Designing a minibinder against prostate and testis expressed 8

The target is prostate and testis expressed 8, a protein from the Murinae, the subfamily of Old World mice and rats.

Target sequence: MYAAFCCSLLLGSHCNWKIPLDTPAWHLLATLLCVKCKHFNSTKNCLTQSGYCVARRDQKCLLWTVTSDDFLSYGAQTCWTHCVNKYIIRGSVRSEHKCCNSSSLCNQF

The binder is a helical protein of 78 residues, starting from: DKKEEMIRELIKMYNSLSSSEKEIIKKEAKKELDYLEKKIENVKNLKEAQRIAKKIKALEDYIETGNFTFEGMYILLQ

Here is the predicted structure of the unmutated complex.
């Protein structure tokens, strides 16, 4: 009993019981997926491995940008806890957090 | 039909487990959740990311509620 259950639950990729399901993407509609890039450059290219994250209930999608003289310098994209829109200006440099939960991938360019 | 019966039997089996057995399964579910959350960060293909996101959500729902739904179990068996 326990061993068979562990095969079903914990070895899902290894216990390939194919069940045909034309089920709509109900969980996708309730799931907020964000772009994950730890570091992008001034041309918006991710310098790290790019991917995704699933926002938890207390998270939103974040687009963090650092601009200098109104030009993008670098930034990041992630799931962020208690994300709120804010910015800090220091001289010609602006650091900004743009938070969204309107749709999946809303923190993309 | 047979596949739906299998899922319902798995849920019945889970519901008949002791509290200590359920706690072991929850701990393994937390390990799988941590693994998938790291894995999705390096997935380039959006459809694959969406498939993993469904599993993440199903595991989160199970861990939070302590119960498996038919839909959640179906997703985890993919």
């Amino acid at each position: 009993m326990y061993a068979a259950f562990c095969c079903s639950l914990l070895l899902g990729s290894h216990c390939n019981w194919k069940i045909p399901l034309d089920t709509p993407a109900w969980h996708l509609l309730a799931t907020l997926l964000c772009v994950k890039c730890k570091h992008f450059n001034s041309t918006k290219n991710c310098l790290t491995q790019s991917g995704y994250c699933v926002a938890r209930r207390d998270q939103k999608c974040l687009l963090w940008t650092v601009t200098s003289d109104d030009f993008l310098s670098y930034g990041a994209q992630t799931c962020w806890t208690h994300c709120v829109n804010k910015y800090i200006i220091r001289g010609s440099v602006r650091s900004e957090h743009k938070c969204c939960n309107s749709s999946s991938l809303c923190n993309q360019f | 039909d047979k596949k739906e019966e299998m899922i319902r039997e798995l849920i019945k089996m889970y519901n008949s487990l002791s509290s200590s057995e359920k706690e072991i399964i929850k701990k393994e579910a937390k390990k799988e959740l941590d693994y998938l959350e790291k894995k999705i960060e390096n997935v380039k293909n959006l459809k694959e990311a969406q498939r993993i996101a469904k599993k993440i959500k199903a595991l989160e729902d199970y861990i939070e509620t302590g119960n498996f739904t038919f839909e959640g179990m179906y997703i985890l068996l993919q």

The site on the target takes in an early helix bearing Phe5, Leu9 and Leu10, a long loop from Trp17 to Thr31, and a strand with Tyr52 and Val54, close to Lys36 and Arg56. All structures and effects on binding reported here come from computation, not experiment. Mutations are always in the binder, and each round is compared with the best design so far.

Round 1 makes Leu17Met, which is predicted to be harmless but no improvement. In a binder loop, Leu17 only grazes the target's Met1, whereas the longer methionine reaches the target's Tyr2 and Phe5. The added contact brings no evident gain, and leucine stays.

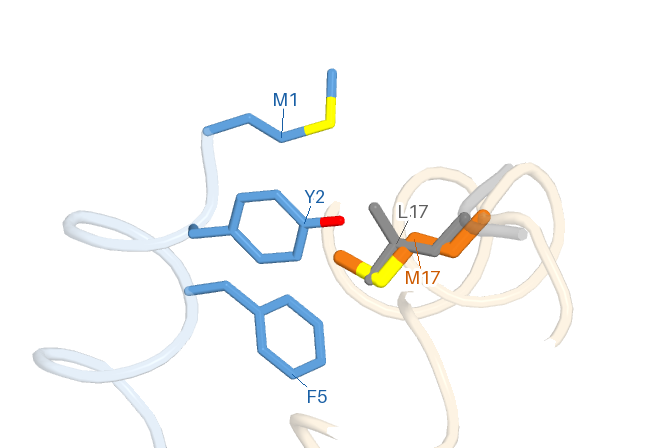
Leu17Met beside the target's Met1, Tyr2 and Phe5, with the old side chain in gray, the new one in orange and target residues in blue. Only one of the repeated predictions is pictured each time, with dashes for its possible hydrogen bonds; the text follows the consensus of the predictions, so the two can differ.

In round 2, Ala53His comes out behind in the prediction. Ala53, on the binder's third helix, lies just within reach of the target's Thr31, Leu33 and Val54. With histidine there, the binder cannot be placed reliably, which suggests too little room for a ring.

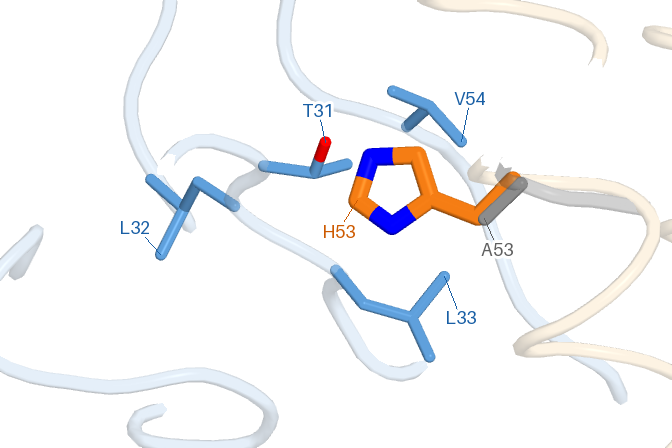
Ala53His, with the variant laid onto the earlier design's pose, near the target's Thr31, Leu33 and Val54.

Round 3 tries Lys54Asn + Lys57Tyr on the same helix, and the pair is predicted to be harmful. Lys54 rests against the target's Leu28, which the shorter asparagine only skims. Tyr57 makes more contact than the lysine did, meeting the target's Thr31 and Val54 and hydrogen bonding to the backbone of Ala55. The binder's Glu60 also gains a salt bridge to the target's Arg56. These gains leave the setback largely unexplained.

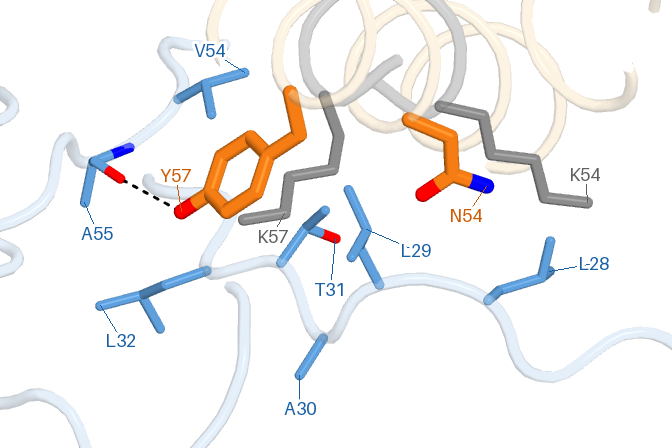
Lys57Tyr and Lys54Asn with the target's Leu28, Thr31, Val54 and Ala55.

Met6Leu + Ala53Gln + Glu71Asp, in round 4, comes out far behind in the prediction. Beforehand, the binder's Met6 lies against the target's Trp17 and its Glu71 against the target's Trp26; afterwards there is no trustworthy pose. Crowding at position 53 would agree with round 2, though either of the other mutations could share the blame.

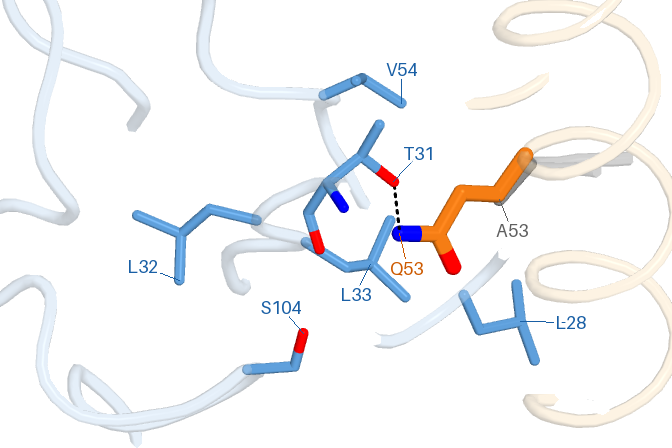
Ala53Gln near the target's Thr31, Leu33 and Val54.

Round 5 combines Glu28Tyr + Glu37Tyr + Lys57Val and is predicted to be harmful. On the binder's second helix, Tyr28 keeps the glutamate's contact with the target's Leu10 and adds Cys6, while Val57 settles against the target's Thr31. Tyr37, however, gives up the salt bridge from Glu37 to the target's Arg56 and hardly reaches that residue. The lost charge pair is a plausible cost.

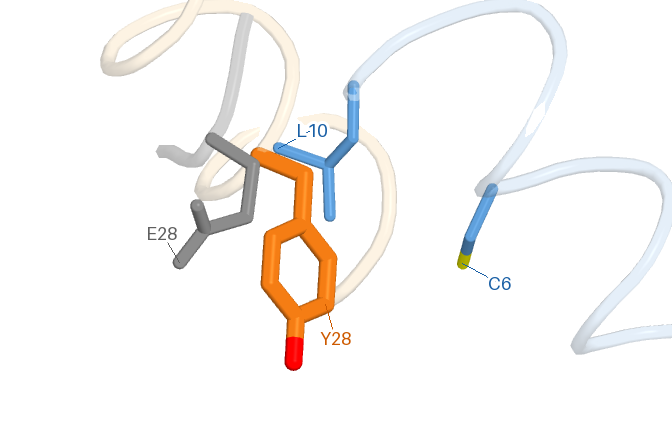
Glu28Tyr beside the target's Cys6 and Leu10.

With Glu41Phe + Glu64Leu + Phe68Gln, round 6 comes out behind in the prediction. Phe41 still meets the target's Lys36 but lacks the backbone hydrogen bonds that Glu41 makes with the target's Gly51 and Tyr52. Leu64 reduces a salt bridge with the target's Arg57 to simple contact. Gln68 trades hydrophobic contact with the target's Phe5 and Leu9 for a hydrogen bond to Tyr2. The binder also shifts, and its Met13 and Tyr14 leave the target's Phe5, so no single cause stands out.

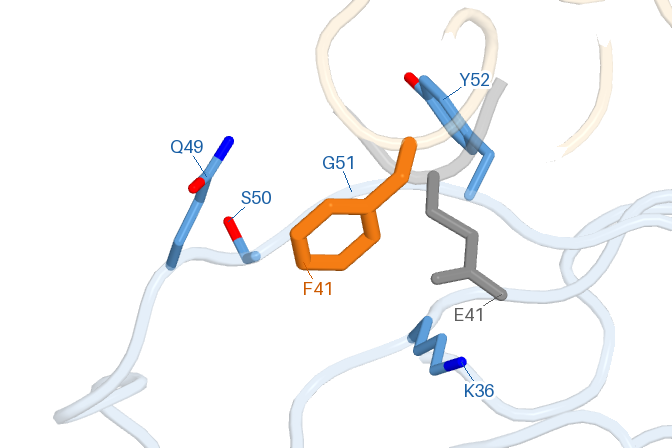
Glu41Phe with the target's Lys36, Gln49, Gly51 and Tyr52.

Round 7 makes Leu10Ala, predicted to be harmless. The leucine, on the binder's first helix, only brushes the target's Phe5, Ser8 and Trp17, and alanine keeps a faint touch on Phe5. This side chain seems to contribute little, but trimming it gains nothing, so it stays.

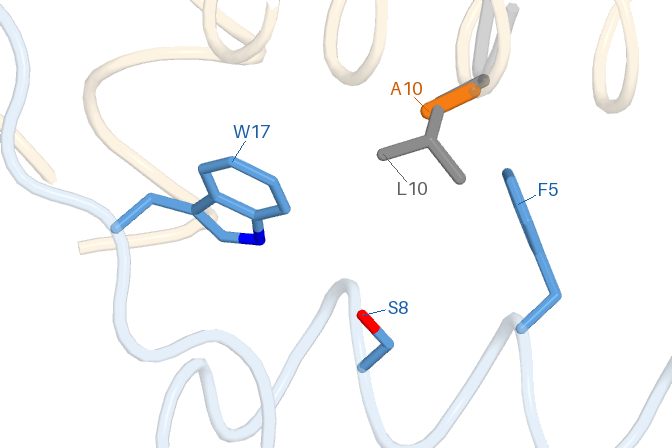
Leu10Ala near the target's Phe5, Ser8 and Trp17.

In round 8, Asn42Ser + Ala53Gly + Glu60Arg comes out ahead in the prediction. On the binder's third helix, Glu60 scarcely reaches the target's Arg56, whereas Arg60 lies along it and hydrogen bonds to the backbone of the target's Val54. Two positive charges end up close together, but arginines can stack their flat ends, and the new bond may offset the repulsion. Ser42 loses the asparagine's contact with the target's Gln49, and Gly53 remains only lightly engaged. The round cannot divide the credit, and all three mutations are carried forward.

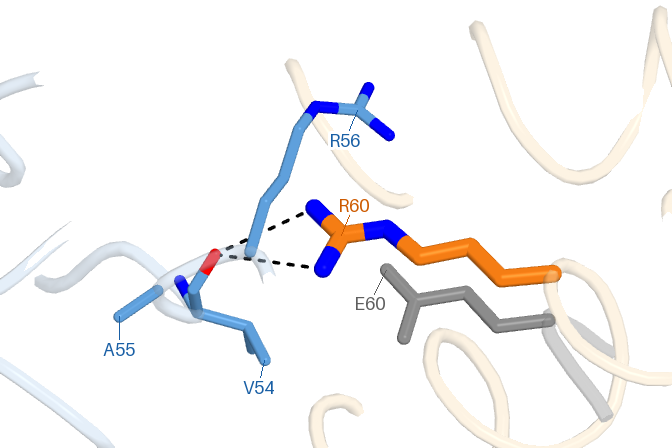
Glu60Arg with the target's Val54, Ala55 and Arg56.

Round 9 brings Glu32Asp + Ile56Leu, which is predicted to be harmful. Asp32 gains a hydrogen bond to the backbone of the target's Leu10, and Leu56 sits against the target's Val54 as the isoleucine did. The binder's Phe68 loses touch with the target's Phe5, but the contacts at the mutated positions do not explain the result.

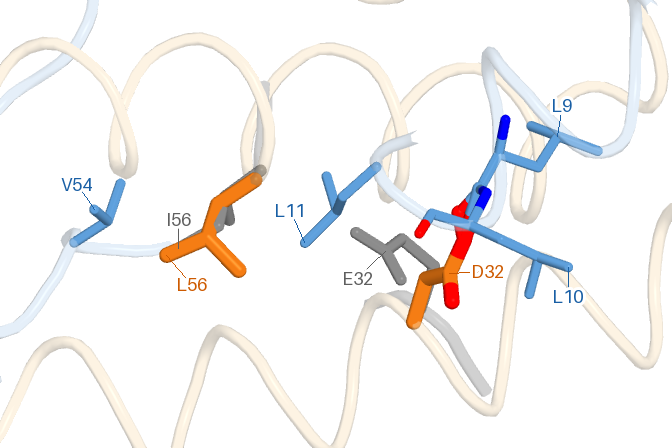
Glu32Asp and Ile56Leu with the target's Leu10 and Val54.

Tyr62Phe, in round 10, is predicted to be harmless. Neither ring at this position on the third helix makes lasting contact with the target, so removing the hydroxyl would be expected to matter little. Tyrosine is retained.

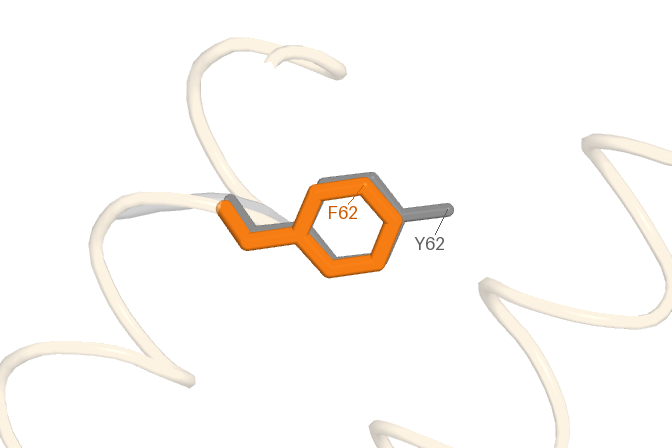
Tyr62Phe, with no target residue close enough to be drawn.

Round 11 tries Glu41Ser + Gln50Glu + Tyr74Glu and comes out behind in the prediction. In the best design so far, Glu41 forms a salt bridge with the target's Lys36; serine loses this and the backbone bond to the target's Gly51, keeping the one to Tyr52. On the fourth helix, Tyr74 meets the target's Ile19 and Thr23 and bonds to the backbone of Pro20, while Glu74 holds none of these. Position 50 stays marginal, and the pose moves. The losses at 41 and 74 are both likely contributors.

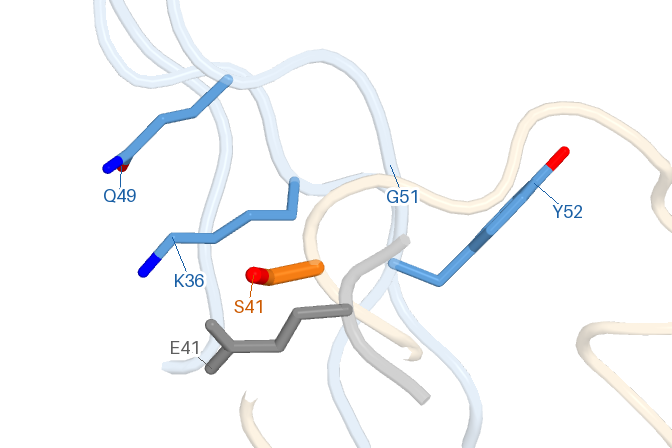
Glu41Ser with the target's Lys36, Gly51 and Tyr52.

Round 12 makes Arg60Glu alone, a reversal that is predicted to be harmful. The hydrogen bond to the backbone of the target's Val54 disappears, and glutamate makes only glancing contact with the target's Arg56 despite its opposite charge. This isolates Arg60 as useful, probably because it has the reach and the hydrogen bond donors to engage a backbone carbonyl.

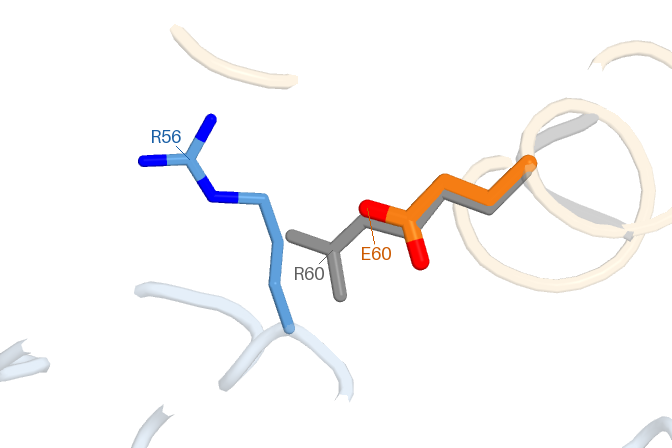
Arg60Glu near the target's Arg56, with the old binder laid onto the new pose.

In round 13, Tyr14Arg + Glu41Pro comes out behind in the prediction. Tyr14 lies against the target's Phe5, and arginine finds no stable partner. Proline, which has neither a charge nor a backbone NH, keeps the bond to the target's Gly51 but loses those to Tyr52 and Lys36. Either mutation could account for the decline.

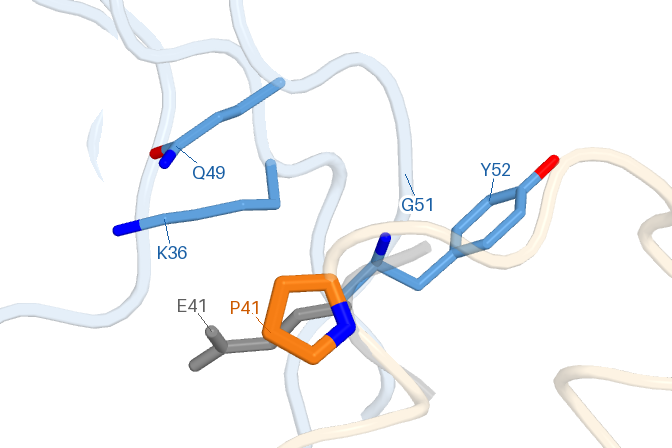
Glu41Pro with the target's Lys36, Gly51 and Tyr52.

Glu41Leu + Phe68Met, in round 14, is predicted to be harmful. Leu41 still touches the target's Lys36, without the salt bridge or either backbone bond. In the loop before the binder's fourth helix, Phe68 covers the target's Phe5 and Leu9, while methionine only grazes Leu9. A greasy side chain appears not to replace the charge at 41, or a flexible one the ring at 68, though the two effects cannot be separated.

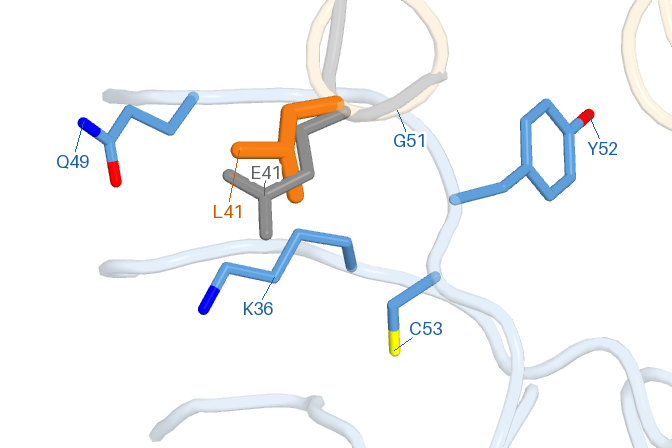
Glu41Leu with the target's Lys36, Gly51 and Tyr52.

Round 15 pairs Met13Ile + Leu46Gly and comes out far behind in the prediction. The binder's Met13 contacts the target's Met1 and Phe5, and its Leu46 nestles against the target's Tyr52 and Leu105. The variant has no dependable pose. Glycine removes a hydrophobic side chain and may loosen the third helix, which makes it the likelier cause, but it is not tested alone.

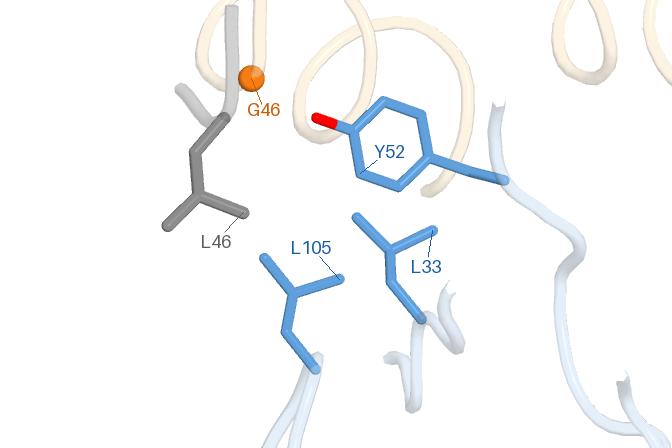
Leu46Gly near the target's Leu33, Tyr52 and Leu105.

In round 16, Ile25Val + Glu28Lys is predicted to be helpful. Both positions are on the binder's second helix, facing the target's early helix. Position 25 changes its target partner from Phe5 to Leu9, and position 28 from Leu10 to Phe5. Lysine's long hydrocarbon stem may suit this greasy surface better than glutamate does, although the exchange of contacts gives no clear explanation. Both mutations are kept.

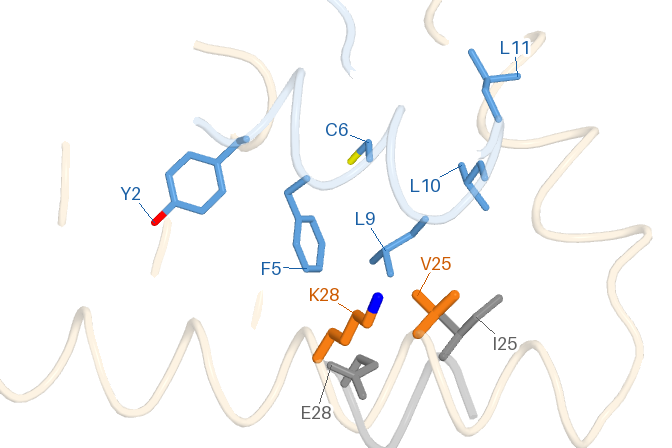
Ile25Val and Glu28Lys with the target's Phe5, Leu9 and Leu10.

Round 17 makes Lys54Gln, which comes out ahead in the prediction. By this point Lys54 has only slight contact with the target's Thr31. Glutamine fits against the target's Trp26, His27 and Leu29 and hydrogen bonds to the backbone of Leu28 and Leu29. Its amide can both donate and accept hydrogen bonds, which suits an exposed loop backbone; the asparagine of round 3 may have been too short, though its setting differed. The binder's Lys3 also gains a salt bridge to the target's Asp22. Gln54 joins the best design so far.

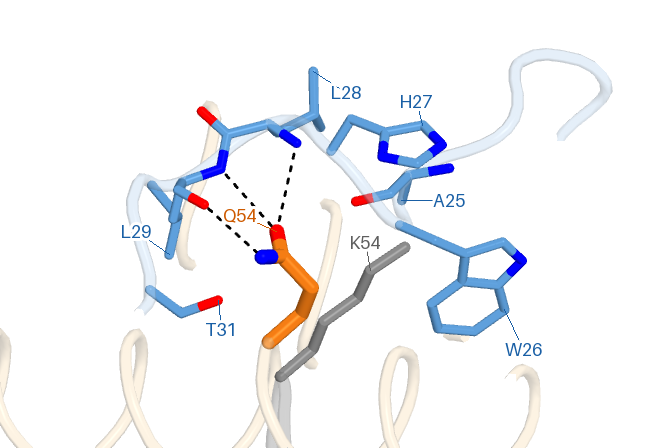
Lys54Gln with the target's Trp26, His27, Leu28 and Leu29.

With Leu10Phe + Phe68Pro + Tyr74His, round 18 comes out behind in the prediction. The binder shifts and all three positions disengage. Position 10 leaves the target's Phe5, and position 68 leaves Leu9. Tyr74 had spanned the target's Leu21, Thr23, Ala25 and Leu28, with a hydrogen bond to the backbone of Thr23, and the smaller histidine keeps none of this. That is the broadest loss, though not a proven cause.

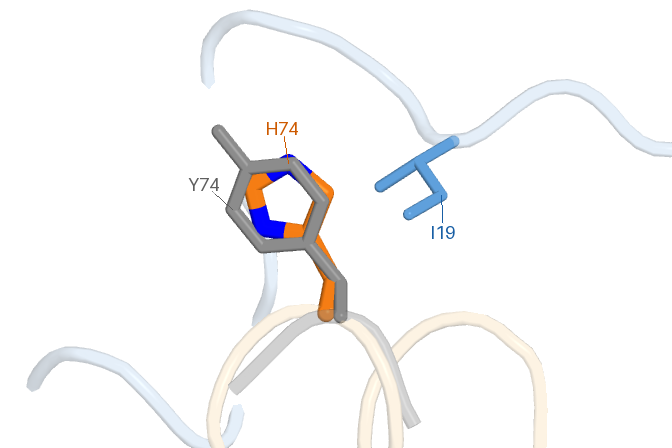
Tyr74His near the target's Ile19, with the old binder laid onto the new pose.

Round 19 tries Lys3His + Ala49Gly, predicted to be harmless overall. His3 rests on the target's Ile19, giving up the lysine's salt bridge to Asp22 and its bond to the backbone of Pro20. Gly49 loosens the alanine's contact with the target's Tyr52, to which the binder's Lys44 gains a backbone bond. The lost contacts seem dispensable or compensated, and neither mutation is adopted.

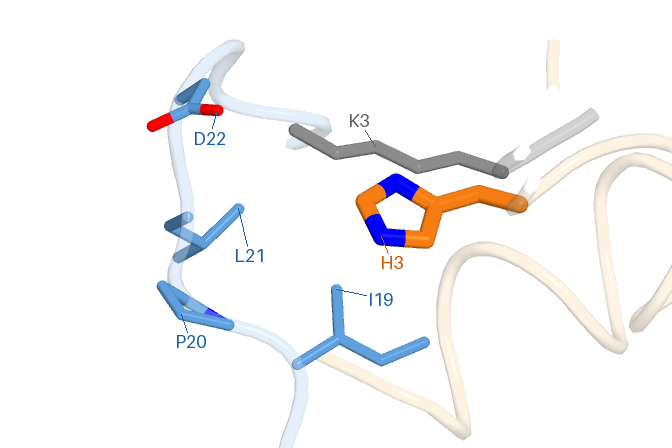
Lys3His with the target's Ile19, Pro20, Leu21 and Asp22.

The best design overall is the one from round 17, carrying Ile25Val + Glu28Lys + Asn42Ser + Ala53Gly + Lys54Gln + Glu60Arg. It comes out far ahead of the start in the prediction, with a confidently modelled interface.

Final sequence: DKKEEMIRELIKMYNSLSSSEKEIVKKKAKKELDYLEKKIESVKNLKEAQRIGQKIKALRDYIETGNFTFEGMYILLQ

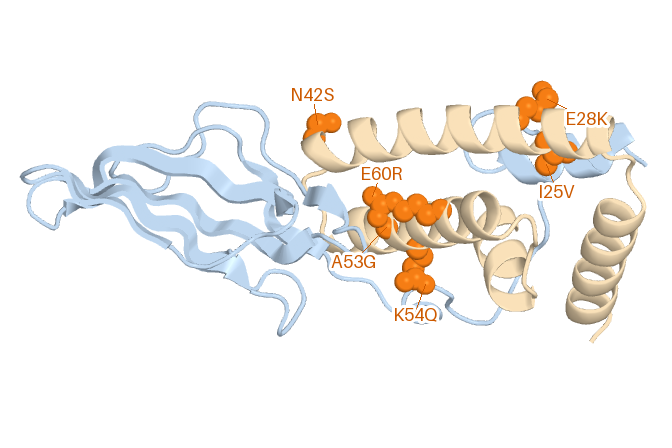
The whole final complex, with the target in pale blue, the binder in pale orange and the side chains that differ from the start as orange spheres.

The predictions favor a binder whose long polar side chains reach the target's exposed backbone. The clearest cases, each isolated by a single mutation, are glutamine at binder position 54, facing the target's Leu28 and Leu29, and arginine at 60, facing the target's Val54. They also favor alanine or glycine at 53, where larger residues appear not to fit.

Evidence from combined mutations supports keeping the binder's Glu41 by the target's Lys36, Gly51 and Tyr52, and its Glu37 by the target's Arg56. It likewise supports hydrophobic cover from the binder's Leu46 on the target's Tyr52 and Leu105, Phe68 on the target's Leu9, and Tyr74 along the target's long loop, with Val25 and Lys28 facing the early helix. The changes to avoid, by these predictions, are adding bulk at 53, removing the acids at 37 and 41, stripping the large side chains from 46, 68 and 74, and choosing glutamate at 60 simply because the target has an arginine nearby.